The target is a thioesterase domain-containing protein from the Pucciniales, the rust fungi.

Target sequence, possibly a single domain of the protein: MKILSARPDGLIHARLPITNHNLNRLGSVHGGLISSIIDTCGSLSLSAKGLWMTGVSTDIHVSYLRPAGKEGSSIDIEAKVESMGKTLAYTSVFLRDPVTGKLLARGSHTKFIAPSVGHSMNVKFDETGENIIEGKMPNDVDIKN

Starting binder, 63 residues: MKGSVKGFKIQLIKQAIEDLTKKIKKLKKELKKADDDDKKEIRKEIMVYSLELRFAIKELKNM

The site spans the target's N-terminal residues, the helical stretch from G32 to A48, and nearby loops. The binder lays two helices across it. All structures and binding outcomes here are computed, not measured. Residues belong to the binder unless identified as the target's.

## Candidate 1: L31T/K40L

The L31T/K40L variant is predicted to lose much of its affinity. K40, on helix 2, rests against target E130, whereas L40 has no lasting contact. The binder shifts pose, and T31 on helix 1 meets E130 instead. Either mutation could be responsible.

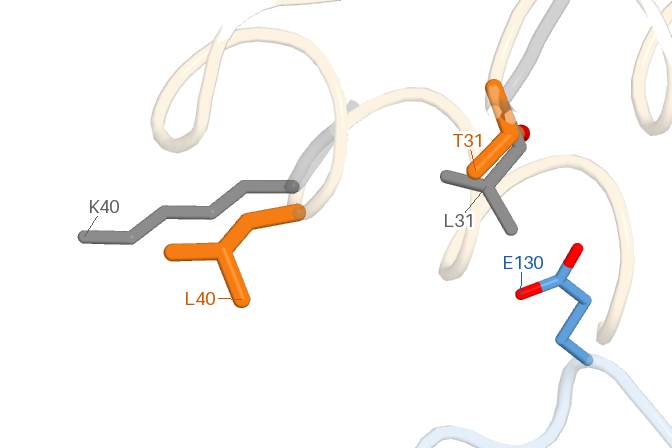
L31T/K40L near target E130, with the old binder overlaid on the new pose; old side chains are gray, new ones orange and target residues blue. Throughout, dashed lines are the polar contacts of just the one model drawn; the text goes by what most predictions agree on, which may be fewer bonds.

## Candidate 2: A16H

Predicted binding after A16H is far weaker. A16, on helix 1, only grazes target M1, and with histidine there the binder finds no reliable placement. The ring probably needs more room than this spot offers.

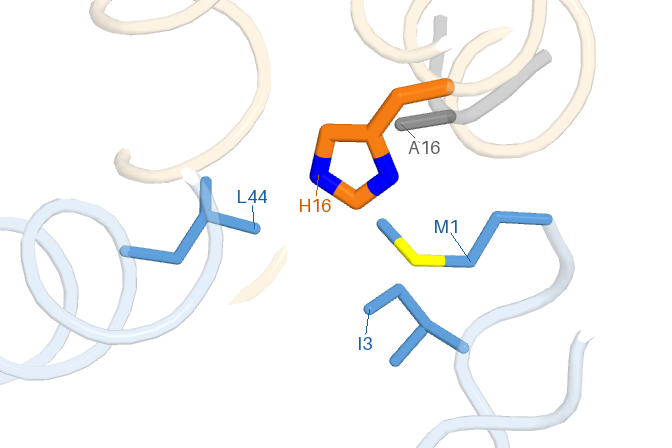
A16H with target M1, I3 and L44.

## Candidate 3: K32R

Following K32R, the modelled complex is about equally stable. Neither side chain holds a contact from this helix 1 position, and the positive charge is preserved. The starting binder remains the working design.

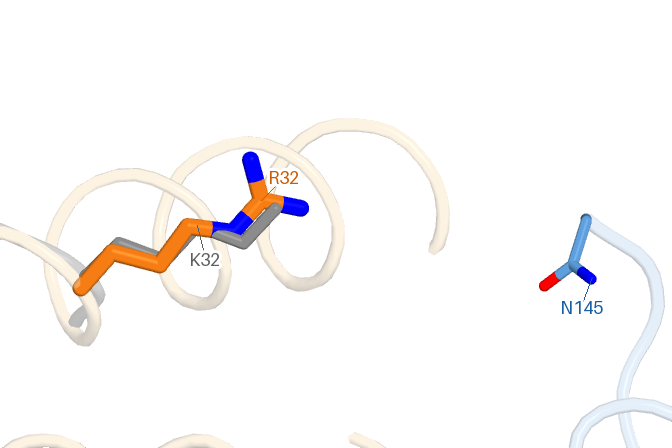
K32R with target N145.

## Candidate 4: L12M/A16D

Set against the working design, L12M/A16D is expected to bind far more weakly. L12 nestles among target M1, L16, L33, S36 and I37, a mostly hydrophobic patch. In the altered pose, neither M12 nor D16 keeps a contact. Disturbed packing or a charge at position 16 could each explain the loss.

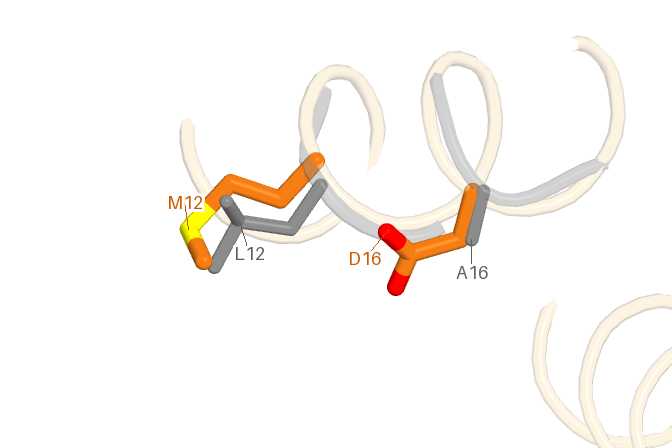
L12M/A16D, with the old binder overlaid on the new pose and no target residue near enough to draw.

## Candidate 5: L31Y

The L31Y variant is predicted to roughly keep the working design's affinity. Where leucine has no stable contact, tyrosine brushes target K144, and R43 gains a hydrogen bond to the target's E130 backbone. These additions bring no clear benefit, so L31 stays.

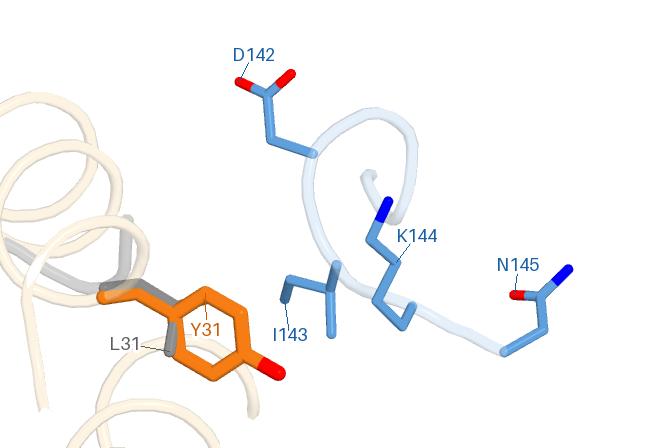
L31Y with target D142, I143, K144 and N145.

## Candidate 6: K9I/R54F

Computed binding after K9I/R54F is much weaker. K9 forms a salt bridge with target D39, while R54 lies against target W52 and hydrogen-bonds to the target's M121 backbone. Neither replacement can make those polar bonds. The pose changes, leaving F54 without a partner and I9 skimming another patch, around target I3 and L44. The two effects cannot be separated.

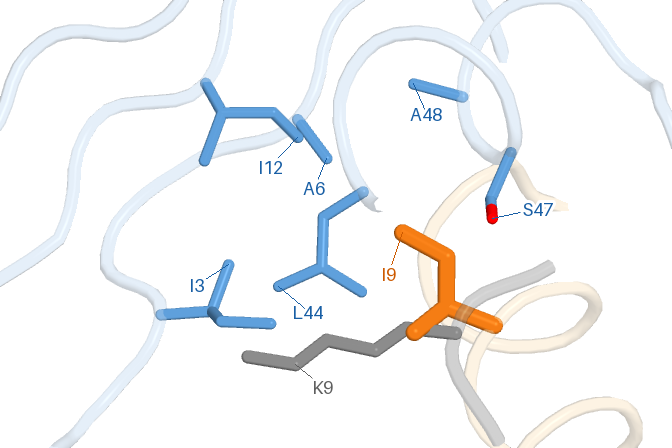
K9I with target I3, A6, I12, L44, S47 and A48, the old binder overlaid on the new pose.

## Candidate 7: Q15E

Following Q15E, the predicted stability of the complex is essentially unchanged. Glutamate loses glutamine's packing against target M1 but retains a hydrogen bond to its backbone, which may be the more useful contact. Q15 stays.

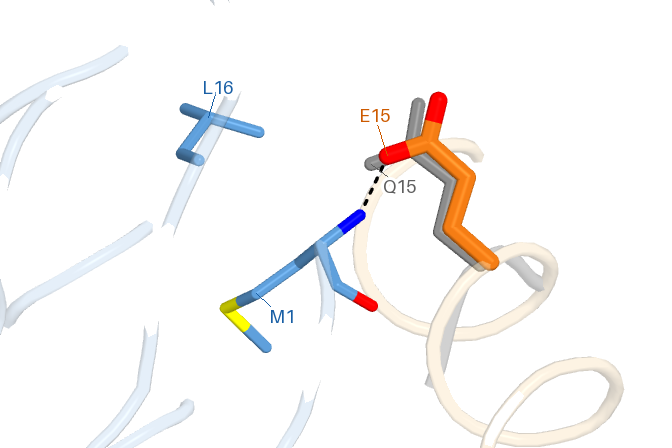
Q15E with target M1 and L16.

## Candidate 8: D19N/R54M

Compared with the working design, D19N/R54M binds far more weakly in the prediction. D19 sits against target K2 and hydrogen-bonds to the target's I3 backbone. The pair removes its charge along with R54's hydrogen-bonding group, but no dependable pose emerges to show which matters.

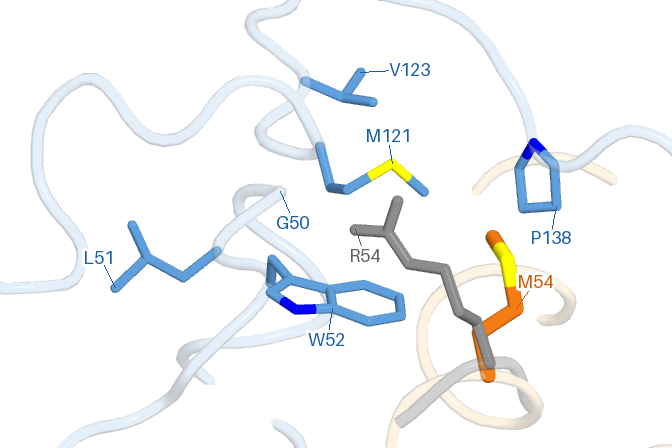
R54M with target G50, L51, W52, M121, V123 and P138, the variant overlaid on the earlier pose.

## Candidate 9: L31A

The L31A variant is expected to lose a great deal of affinity. The binder moves, and A31 only glances off target E130. Since L31 has no persistent target contact, lost contacts at this position cannot explain it. With tyrosine tolerated and both smaller replacements accompanying a changed pose, bulk here may support the binder's own fold.

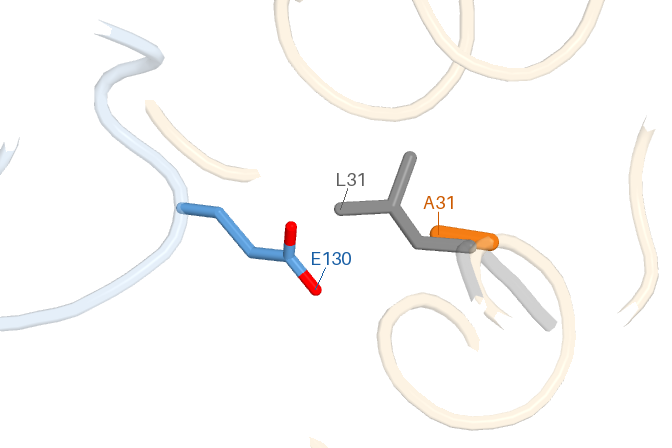
L31A near target E130, the old binder overlaid on the new pose.

## Candidate 10: F8T

Modelled binding after F8T is far weaker. The F8 ring covers target H30, G32 and L33, whereas threonine holds no contact and the pose changes. A broad hydrophobic face likely anchors this end of helix 1.

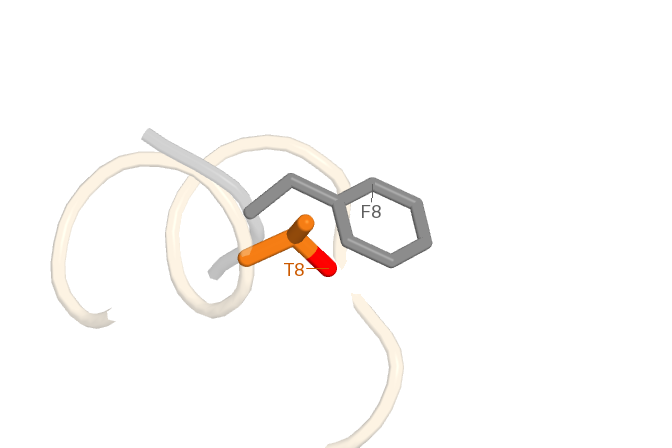
F8T, with the old binder overlaid on the new pose and no target residue within drawing range.

## Candidate 11: E52N

Following E52N, the complex is predicted to be more stable. E52, on helix 2, presses a charged side chain against nonpolar target L44 and A48. Asparagine still lies against L44, and adds hydrogen bonds to that residue's backbone and to target S47. A shorter, neutral amide probably costs less to bury, especially with partners waiting. This variant becomes the working design.

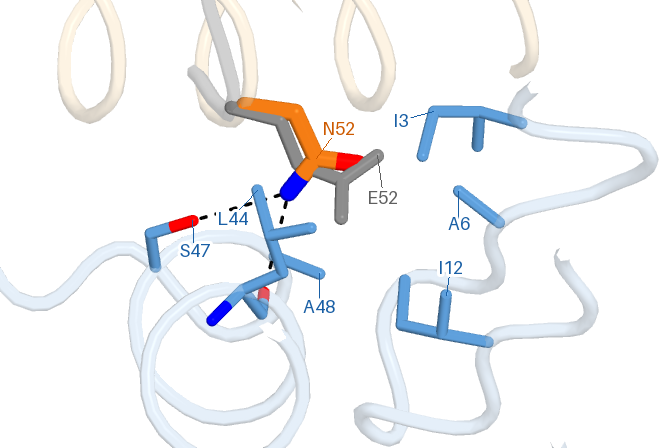
E52N with target I3, A6, I12, L44, S47 and A48.

## Candidate 12: K44W

Against the updated working design, K44W is computed to bind more weakly. Lysine lies along target P8 and G129. Tryptophan keeps P8 and trades G129 for E130, while the binder's L51 loses touch with target M137. The rigid ring may fit these loops less well than a flexible chain.

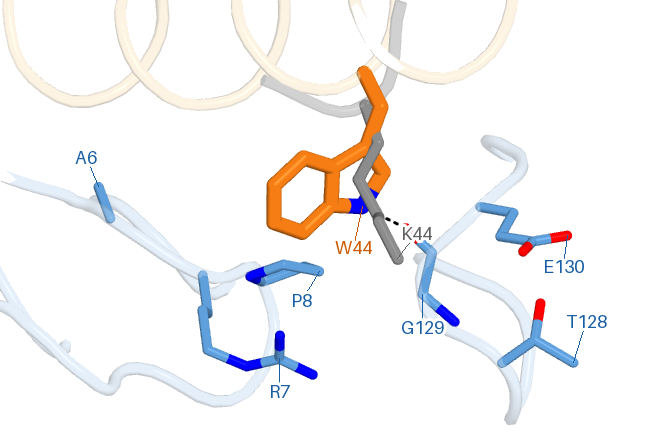
K44W with target A6, R7, P8, T128, G129 and E130.

## Candidate 13: M47T/R54N

The M47T/R54N variant is predicted to gain affinity. In the working design, M47 touches target F125, I132, M137 and I143; T47 keeps I132 and M137 and exchanges the others for V123 and P138. R54 hydrogen-bonds to the backbone of target G50 and M121, whereas N54 bonds to the target's W52 backbone and packs against W52 and I143.

Elsewhere, K28 gains a salt bridge to target D140 and K40 a hydrogen bond to target N131, while a few packing contacts shift or disappear. Shorter side chains may let helix 2 settle better, though neither mutation can be credited alone. Both join E52N in the working design.

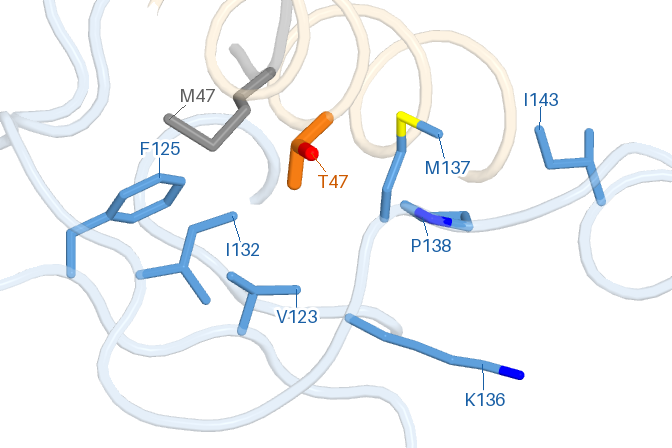
M47T with target V123, F125, I132, K136, M137, P138 and I143.

## Candidate 14: D19F

Predicted binding after D19F is about the same. Phenylalanine rests on target K2 and I3, while both D19's and K23's hydrogen bonds to the I3 backbone disappear. Packing may offset them, so a negative charge looks dispensable here. D19 is nevertheless retained.

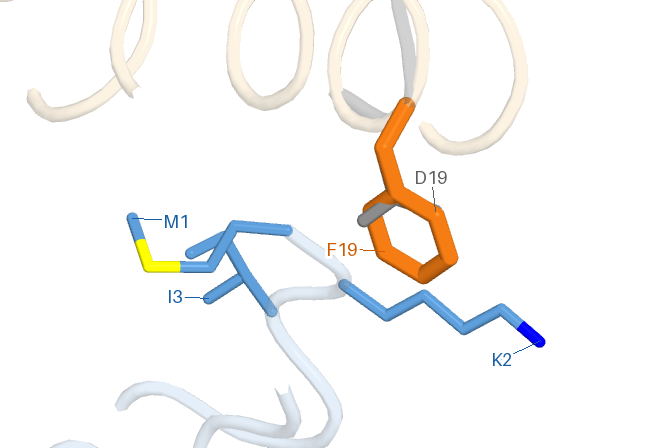
D19F with target M1, K2 and I3.

## Candidate 15: L20K

Following L20K, the modelled complex is far less stable. L20 makes a hydrophobic contact with target I3, and the lysine variant has no credible pose. Burying a charge against that nonpolar side chain is the likely cost.

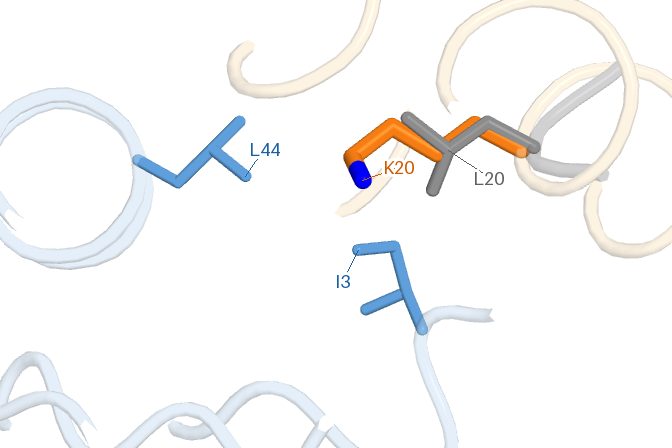
L20K with target I3 and L44, the variant overlaid on the earlier pose.

## Candidate 16: L51H/F55V

Next to the working design, L51H/F55V is expected to bind much more weakly. L51 fits against target G50, W52 and V123; histidine loses W52 but hydrogen-bonds to the target backbone at S47, G50 and L51. F55 covers target S43, L44 and T54, while valine meets S47 and W52 instead. The K28 salt bridge and K40 hydrogen bond also vanish. The new bonds apparently cannot repay the losses, though neither mutation is tested alone.

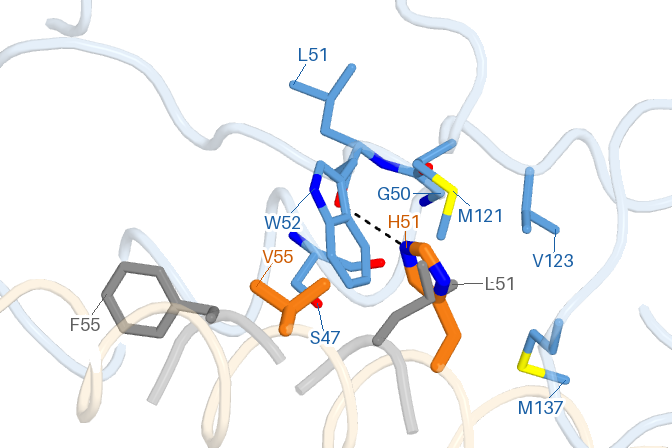
L51H/F55V with target S47, G50, L51, W52, M121, V123 and M137.

## Candidate 17: V5P

The V5P variant is predicted to lose affinity. The backbone hydrogen bond from position 5 to target S36 survives, so the local contact offers no explanation. Helix 2 gains some contacts and loses others, including K40's bond to target N131. Proline may alter the start of helix 1 and nudge the whole binder.

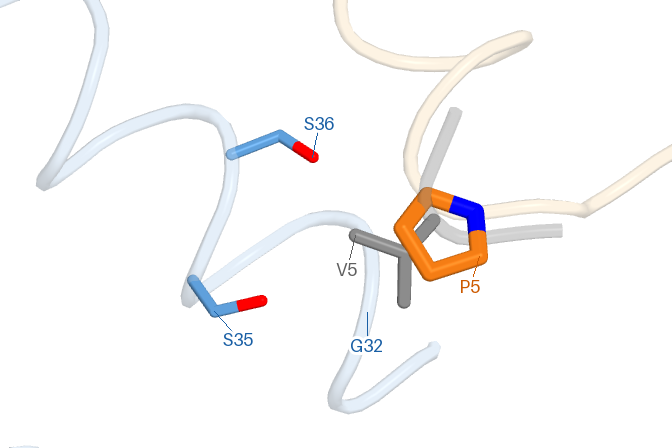
V5P with target G32, S35 and S36.

## What the target wants

The best design carries E52N and M47T/R54N. It is predicted to bind far better than the starting binder, with a confidently modelled interface.

Final sequence: MKGSVKGFKIQLIKQAIEDLTKKIKKLKKELKKADDDDKKEIRKEITVYSLNLNFAIKELKNM

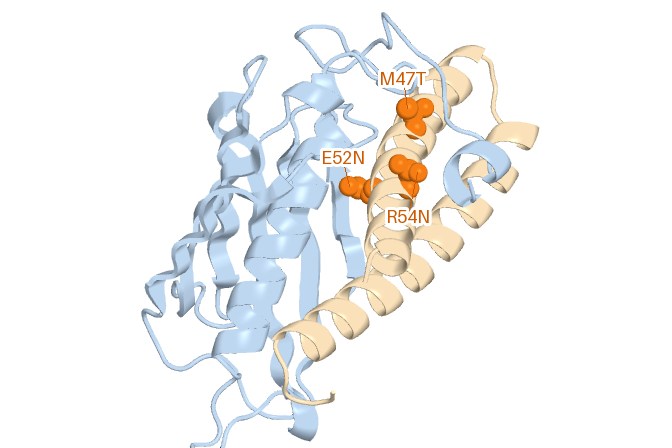
The final complex, with the target pale blue, the binder pale orange and the mutated side chains as orange spheres.

On helix 1, the predictions favor an aromatic ring at position 8, for target H30, G32 and L33, and leucine at 20, for target I3. They favor a small residue at 16 and a bulky one at 31. L12 and the K9 salt bridge to target D39 also look worth keeping, although both are changed only in pairs. Positions 15, 19 and 32 tolerate the single substitutions tried.

On helix 2, they favor a neutral hydrogen-bonding amide at 52, facing target L44 and S47, and the compact T47/N54 pair. Hydrophobic L51 and F55, also tested only together, appear to carry the neighboring packing.

The predictions argue against charge at 20 or 52, shrinking F8 or L31, histidine at 16, tryptophan at 44 and proline at 5. They favor extra hydrogen bonds where the surrounding hydrophobic fit is preserved.